# A minibinder for a DUF5655 protein, one substitution at a time

A tyrosine sits at the end of a loop rich in arginine, the only aromatic residue in an otherwise aliphatic and polar run of that loop. It belongs to our target, a DUF5655 domain-containing protein from Xanthomonadales.

Here is the target: MRNRPTTLVDLYKALESIANSLGPIEFVSRQRYILLRSRRVFADVVVMSDALRLAIHLDRIVTHPLIIKTVAEGRQVTVVTKLRTREDLKAVQLLLREAYELSIA

And here is our starting binder, 68 residues long: GLSVEELAARLKAAVDAAETEEEAYEIGDEYFSQIGDDDDNDDFFYLLALFHIYLYEWIEKKKKKKKQ

The predicted pose of the binder on its target:
Amino acid sequence: MRNRPTTLVDLYKALESIANSLGPIEFVSRQRYILLRSRRVFADVVVMSDALRLAIHLDRIVTHPLIIKTVAEGRQVTVVTKLRTREDLKAVQLLLREAYELSIA
Amino acid sequence: GLSVEELAARLKAAVDAAETEEEAYEIGDEYFSQIGDDDDNDDFFYLLALFHIYLYEWIEKKKKKKKQ
Repeated sequence: MRNRPTTLVDLYKALESIANSLGPIEFVSRQRYILLRSRRVFADVVVMSDALRLAIHLDRIVTHPLIIKTVAEGRQVTVVTKLRTREDLKAVQLLLREAYELSIA
Repeated sequence: GLSVEELAARLKAAVDAAETEEEAYEIGDEYFSQIGDDDDNDDFFYLLALFHIYLYEWIEKKKKKKKQ
């Protein structure tokens, strides 16, 4: 993780902890994003200057206050969230679990 | 310049041409290295979401070919 504010580093570590609690997963670090992968990629993270952009791969349209963009193609629906606090992260953790469960089904 | 729709079509074509999953990841690295990195770049996040979808579709296509 590049030189980021301490609060953002703590938020990313909290995301890692929640993700690891879902089950066996792999964090695949790429140049500009981090992929969360089980049997397949089910989420990705971009660490921005003041937030995490967490994209969650689902199979249904979801309405949630933290979603800033929804991308639907066929039966695939990816929601992009912007997370600034631990409370934001808690607010989306059930969506992240849903994506994980879809990815191992 | 290219529209976001044209950029998405190029991304899909590039992912479809991959022969391995790692090659598809490398395609994403190269593609997204060329897109602006400011916090307000909505096209970046839209295209990254599509990459996720195209990668999933690619994996499913490879499973079908392996069964055949």

That tyrosine is the target's Y33, preceded by R30, Q31 and R32. Beside it, strands present hydrophobic residues such as V46 and V71, and another loop carries R39, R40 and V41. The binder meets this surface with its second helix, an acidic loop and its third helix.

Every structure and outcome here is computed, so what we say about binding is a prediction and has not been measured. Each candidate is made from the running best and compared with it, beginning with the starting design.

## E21R

The predicted affinity conferred by E21R about equals that of the running best. Binder E21, in the second helix, forms a salt bridge with target R37. Arginine puts like charges together, though it also packs against R37. The salt bridge seems dispensable, and we keep the starting design.

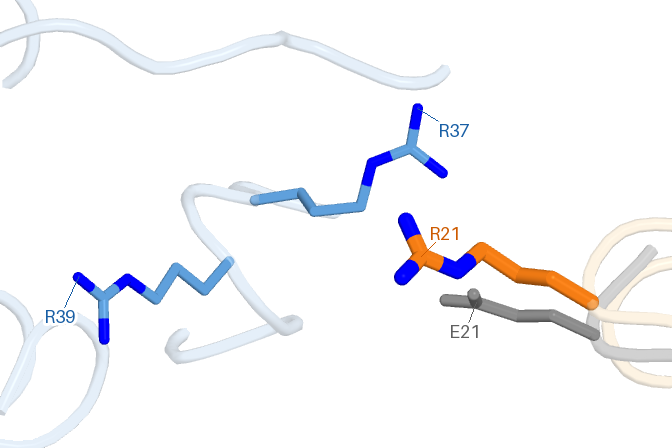
E21R near target R37 and R39, with the old side chain in gray, the new one in orange and target residues in blue. In every panel, a dashed line is a polar contact in that particular model; some don't hold up in repeat predictions, and the text doesn't count them.

## Y56H

We flag Y56H as probably making no difference to predicted affinity. Binder Y56, in the third helix, rests against target R40 and Q76. Histidine offers a smaller ring that reaches the same residues, which may explain the tie. We leave it behind.

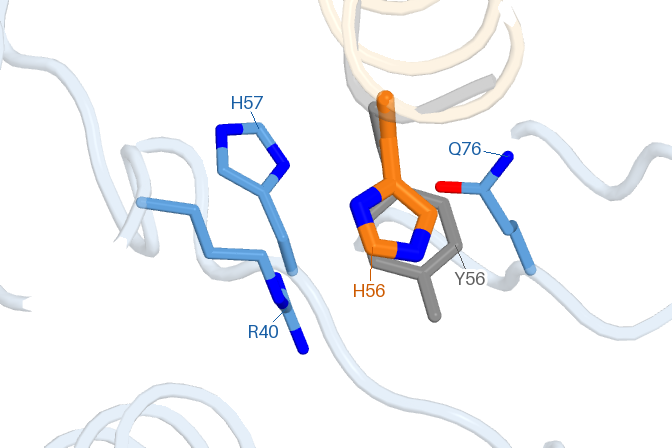
Y56H with target R40, H57 and Q76.

## F45R

Introduce F45R and what you get is a large decline in predicted binding. Binder F45, early in the third helix, lies against target V46, M48 and R53. With arginine, the binder cannot be placed with confidence, so we have no new contacts to read. Presumably a positive charge fits badly between hydrophobic side chains and another arginine. Phenylalanine stays.

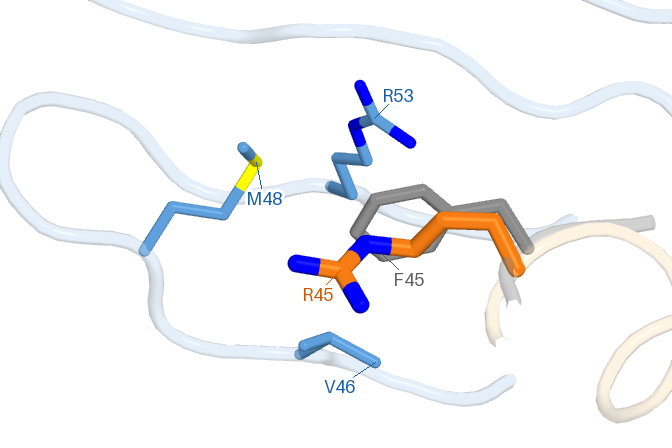
F45R with target V46, M48 and R53.

## L50R

With L50R on the binder, predicted binding is flat against the running best. L50, in the third helix, touches target V71. Arginine's long stem preserves that contact while its tip forms a salt bridge with target E73. Elsewhere, binder Y25 loses its hold on target R37, so gains and losses may cancel. We keep leucine.

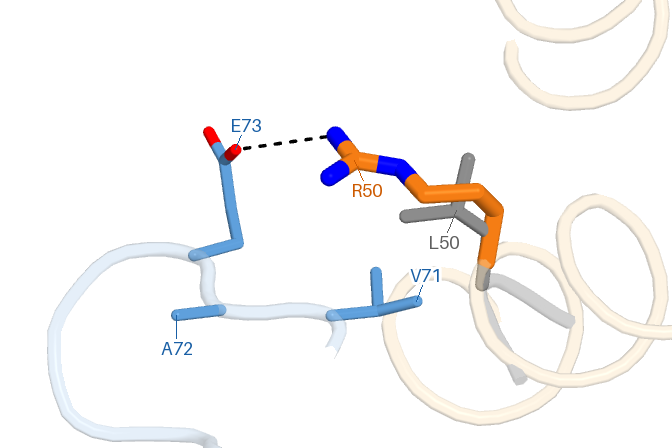
L50R with target V71, A72 and E73.

## S33A

In the S33A variant, the binder's modelled hold on the target is essentially unchanged. Binder S33, in the second helix, only grazes target Q31 and R32, and so does alanine. The hydroxyl appears to contribute little, and the running best stands.

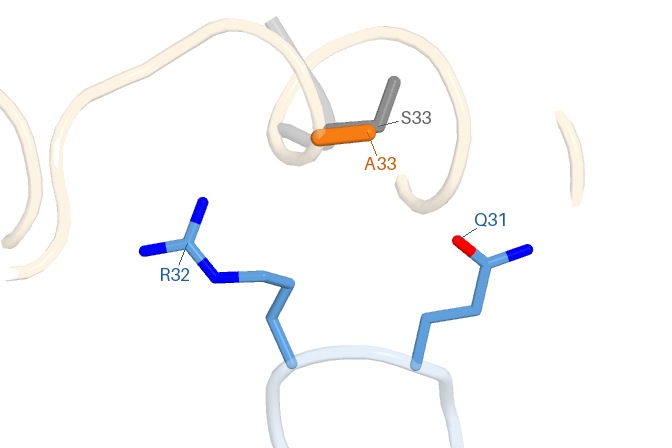
S33A with target Q31 and R32.

## I53V

The predicted affinity conferred by I53V trails that of the running best. Binder I53, in the third helix, sits against target V71, E73 and Q76. Valine reaches all of them with one carbon fewer, while some packing disappears elsewhere, including binder L48 against target D44. A looser fit is plausible, though the local contacts don't show it. Isoleucine stays.

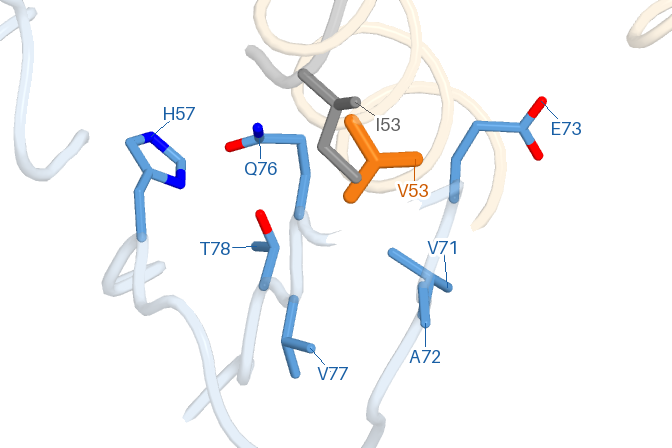
I53V with target H57, V71, A72, E73, Q76, V77 and T78.

## E22L

We flag E22L for a predicted loss of affinity. Binder E22, in the second helix, forms a salt bridge with target R30. Leucine cannot pair with that charge and finds no lasting contact of its own. Unlike the neighbouring bridge from E21, this one seems to matter, and we keep the glutamate.

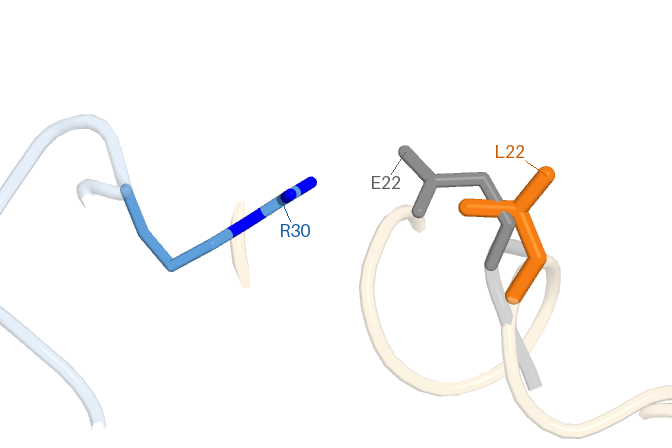
E22L with target R30.

## Y56N

Introduce Y56N and what you get is an improvement in predicted binding. Where the binder's tyrosine lay against target R40 and Q76, asparagine keeps R40, leaves Q76 and hydrogen-bonds to the backbone of target V41. Farther away, binder Y25 shifts its packing from target R37 to V28 and R30.

An exposed backbone offers a well-positioned polar partner, and a short amide may let the helix settle against it. Y56N is carried forward as the running best.

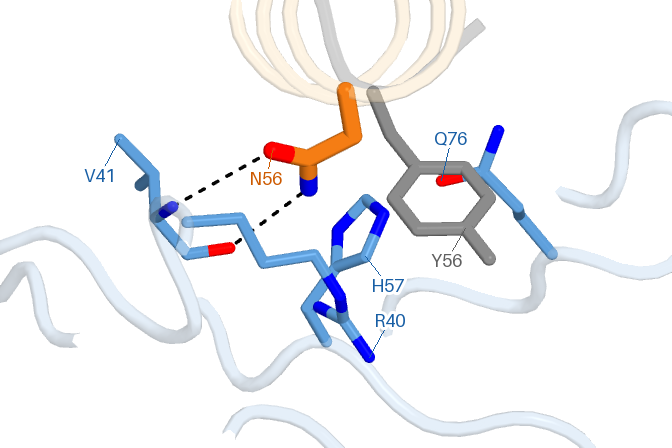
Y56N with target R40, V41, H57 and Q76.

## L48H

With L48H on the binder, predicted binding stays level with the running best. L48, in the third helix, leans on target Y33, and histidine's ring does the same. Nearby, backbone hydrogen bonds to target R32 from binder F32 and I35 give way to one from binder S33. This region apparently has alternative arrangements of similar worth. We retain leucine.

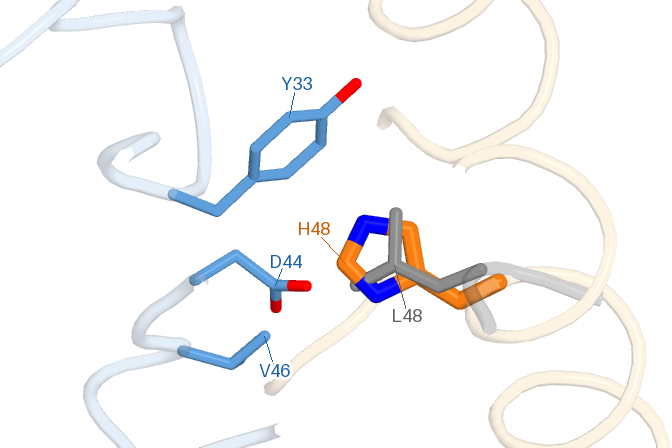
L48H with target Y33, D44 and V46.

## F32A

In the F32A variant, the binder's predicted hold on the target is weaker. Binder F32, at the end of the second helix, packs against target Y33 and makes a backbone hydrogen bond with target R32. Alanine touches both residues but loses the bond, and binder D29 slips off target Q31.

The previous candidate lost that bond without penalty, so the missing ring is a likelier cause, perhaps because it also supports the binder's own shape. F32 stays.

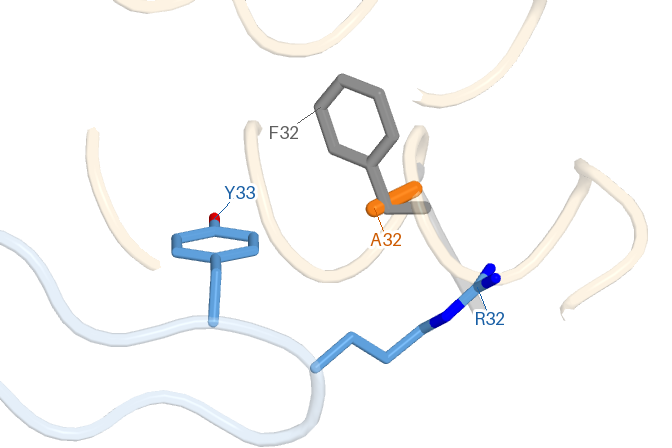
F32A with target R32 and Y33.

## D40A

The predicted affinity conferred by D40A roughly matches that of the running best. Binder D40, in the acidic loop, forms a salt bridge with target R53. Alanine makes no persistent contact, and neighbouring D39 loses contacts with target M48 and S49. A flexible, exposed loop may gain little from such pairings over contact with water. We keep the aspartate.

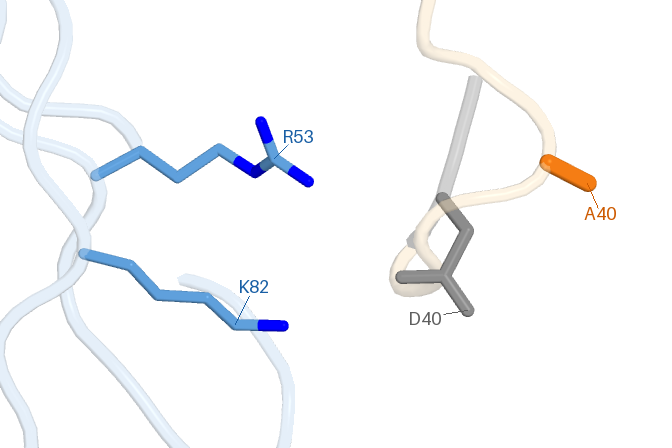
D40A with target R53 and K82.

## N56W

We flag N56W for a predicted drop in affinity. Tryptophan restores the binder's packing on target Q76 and keeps R40, but gives up asparagine's hydrogen bond to the V41 backbone. Binder Y25 also leaves target V28. Extra bulk seems a poor trade here, so asparagine stays.

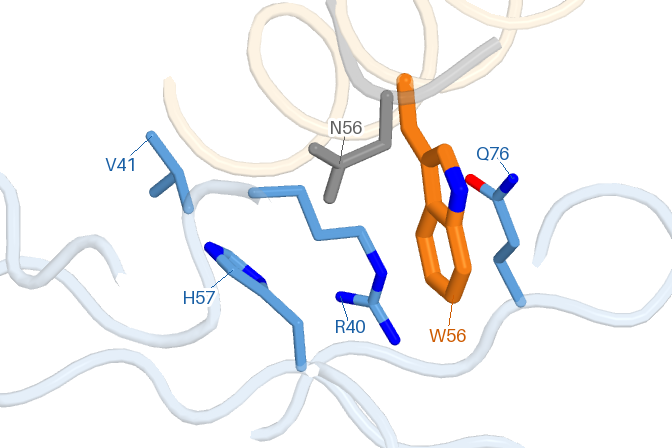
N56W with target R40, V41, H57 and Q76.

## N56Q

Introduce N56Q and what you get is a decline in predicted binding. Glutamine preserves the hydrogen bond to the target's V41 backbone and the packing on R40, and it extends to Q76. Meanwhile, binder H52 loses its packing on target V41, and binder Y25 again leaves V28.

So the hydrogen bond alone is not enough. Tyrosine, histidine, tryptophan and glutamine all reach Q76, and asparagine does not. We can infer that a short reach matters along with the amide, and we keep N56.

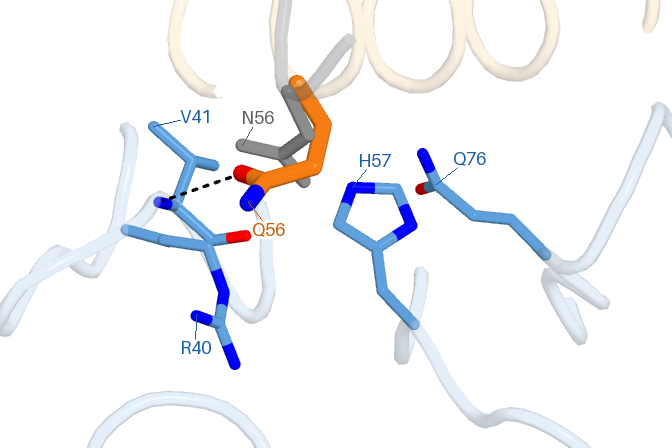
N56Q with target R40, V41, H57 and Q76.

## H52V

With H52V on the binder, predicted binding is up against the running best. H52, in the middle of the third helix, touches target L35, V41 and D44 and hydrogen-bonds to D44. Valine gives up that bond and nestles against target V41 and H57. Binder F45 also shifts, leaving target V46 and gaining I68.

Why might losing a hydrogen bond help? Burying polar groups means stripping away their water, and a compact hydrophobic side chain may fit at lower cost. H52V joins Y56N in the running best.

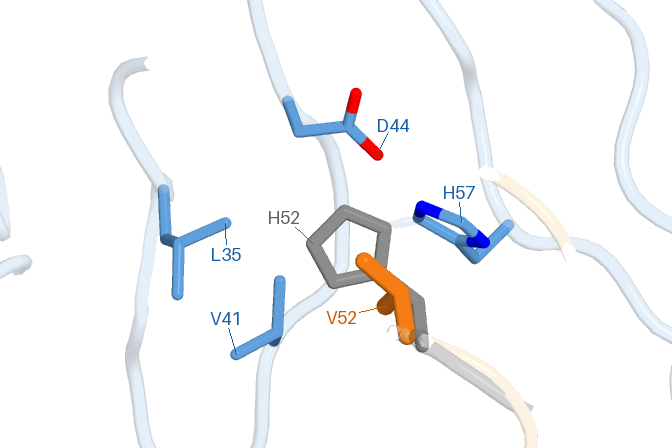
H52V with target L35, V41, D44 and H57.

## E57Q

In the E57Q variant, the binder's computed hold on the target is about the same. Binder E57, in the third helix, only brushes target E73 and Q76, and glutamine brushes Q76 alone. Removing a negative charge near E73 might sound useful, but the position is probably too peripheral to matter. We leave it as glutamate.

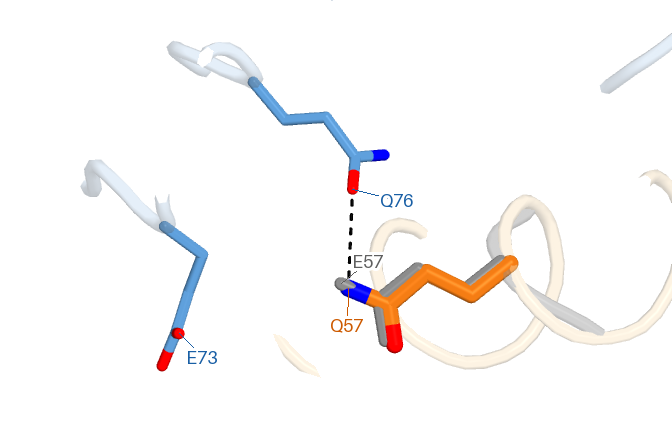
E57Q with target E73 and Q76.

## E21R on the Y56N/H52V binder

The predicted affinity conferred by E21R is on a par with that of the running best. The binder again trades a salt bridge with target R37 for a meeting of like charges, this time without the packing. That strengthens the inference that charge matters little here. E21 stays.

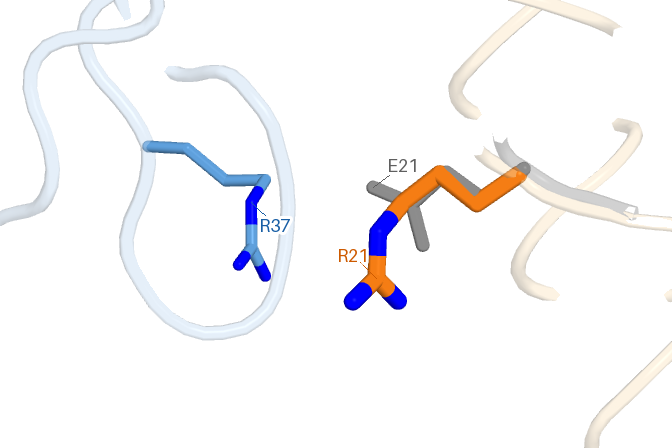
E21R with target R37.

## L50K

We flag L50K as likely neutral for predicted affinity. Like arginine earlier, lysine keeps leucine's contact with target V71 and adds a salt bridge to target E73. Binder Y54 gains a hydrogen bond to E73, while binder Y25 loses its bond to target R37. Neither positive residue turns this salt bridge into a net gain, and we keep leucine.

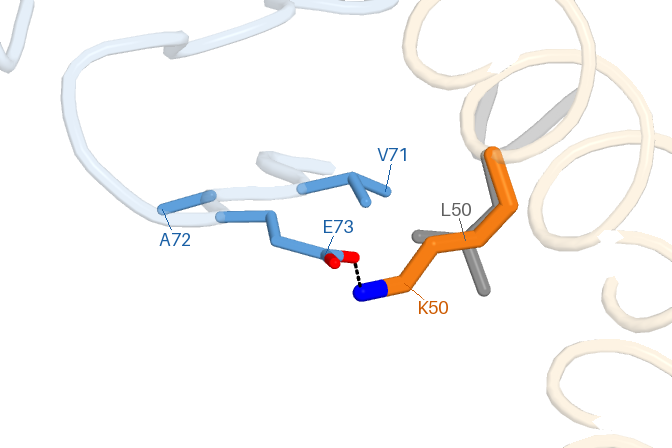
L50K with target V71, A72 and E73.

## What this target wants

The best design overall is Y56N/H52V, with a confidently modelled interface and predicted binding far better than at the start.

Here is its sequence: GLSVEELAARLKAAVDAAETEEEAYEIGDEYFSQIGDDDDNDDFFYLLALFVIYLNEWIEKKKKKKKQ

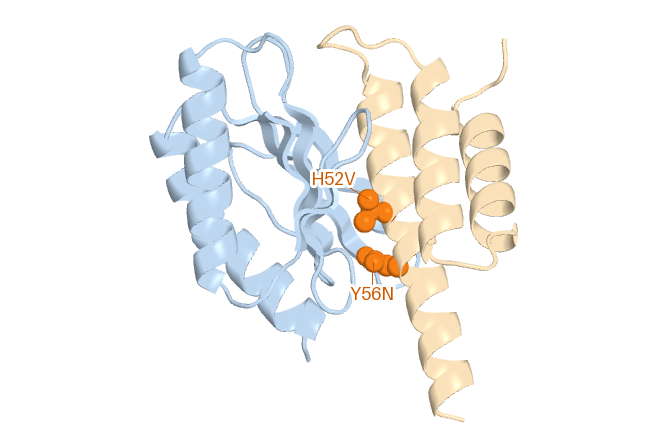
The final complex, with the target in pale blue, the binder in pale orange and side chains that differ from the start as orange spheres.

The predictions favor a third helix with closely fitted side chains. That means binder F45 against target M48, R53 and I68, a compact hydrophobic V52 against target V41 and H57, and isoleucine at binder position 53 against target E73 and Q76. At binder position 56, they favor asparagine's short amide bonding to the target's V41 backbone.

On the second helix, they favor the ring of binder F32 beside target Y33, and an acidic E22 paired with target R30. Binder Y25 and D29 also contact that region, but no candidate tests them directly. Binder positions 21, 33, 40, 48, 50 and 57 tolerate the substitutions tried, so a salt bridge in a model is no guarantee of a predicted gain.

Above all, the predictions argue against arginine at binder position 45. They also discourage trimming F32 or I53, removing the charge of E22, returning to histidine at 52, or placing anything tried that is larger than asparagine at 56.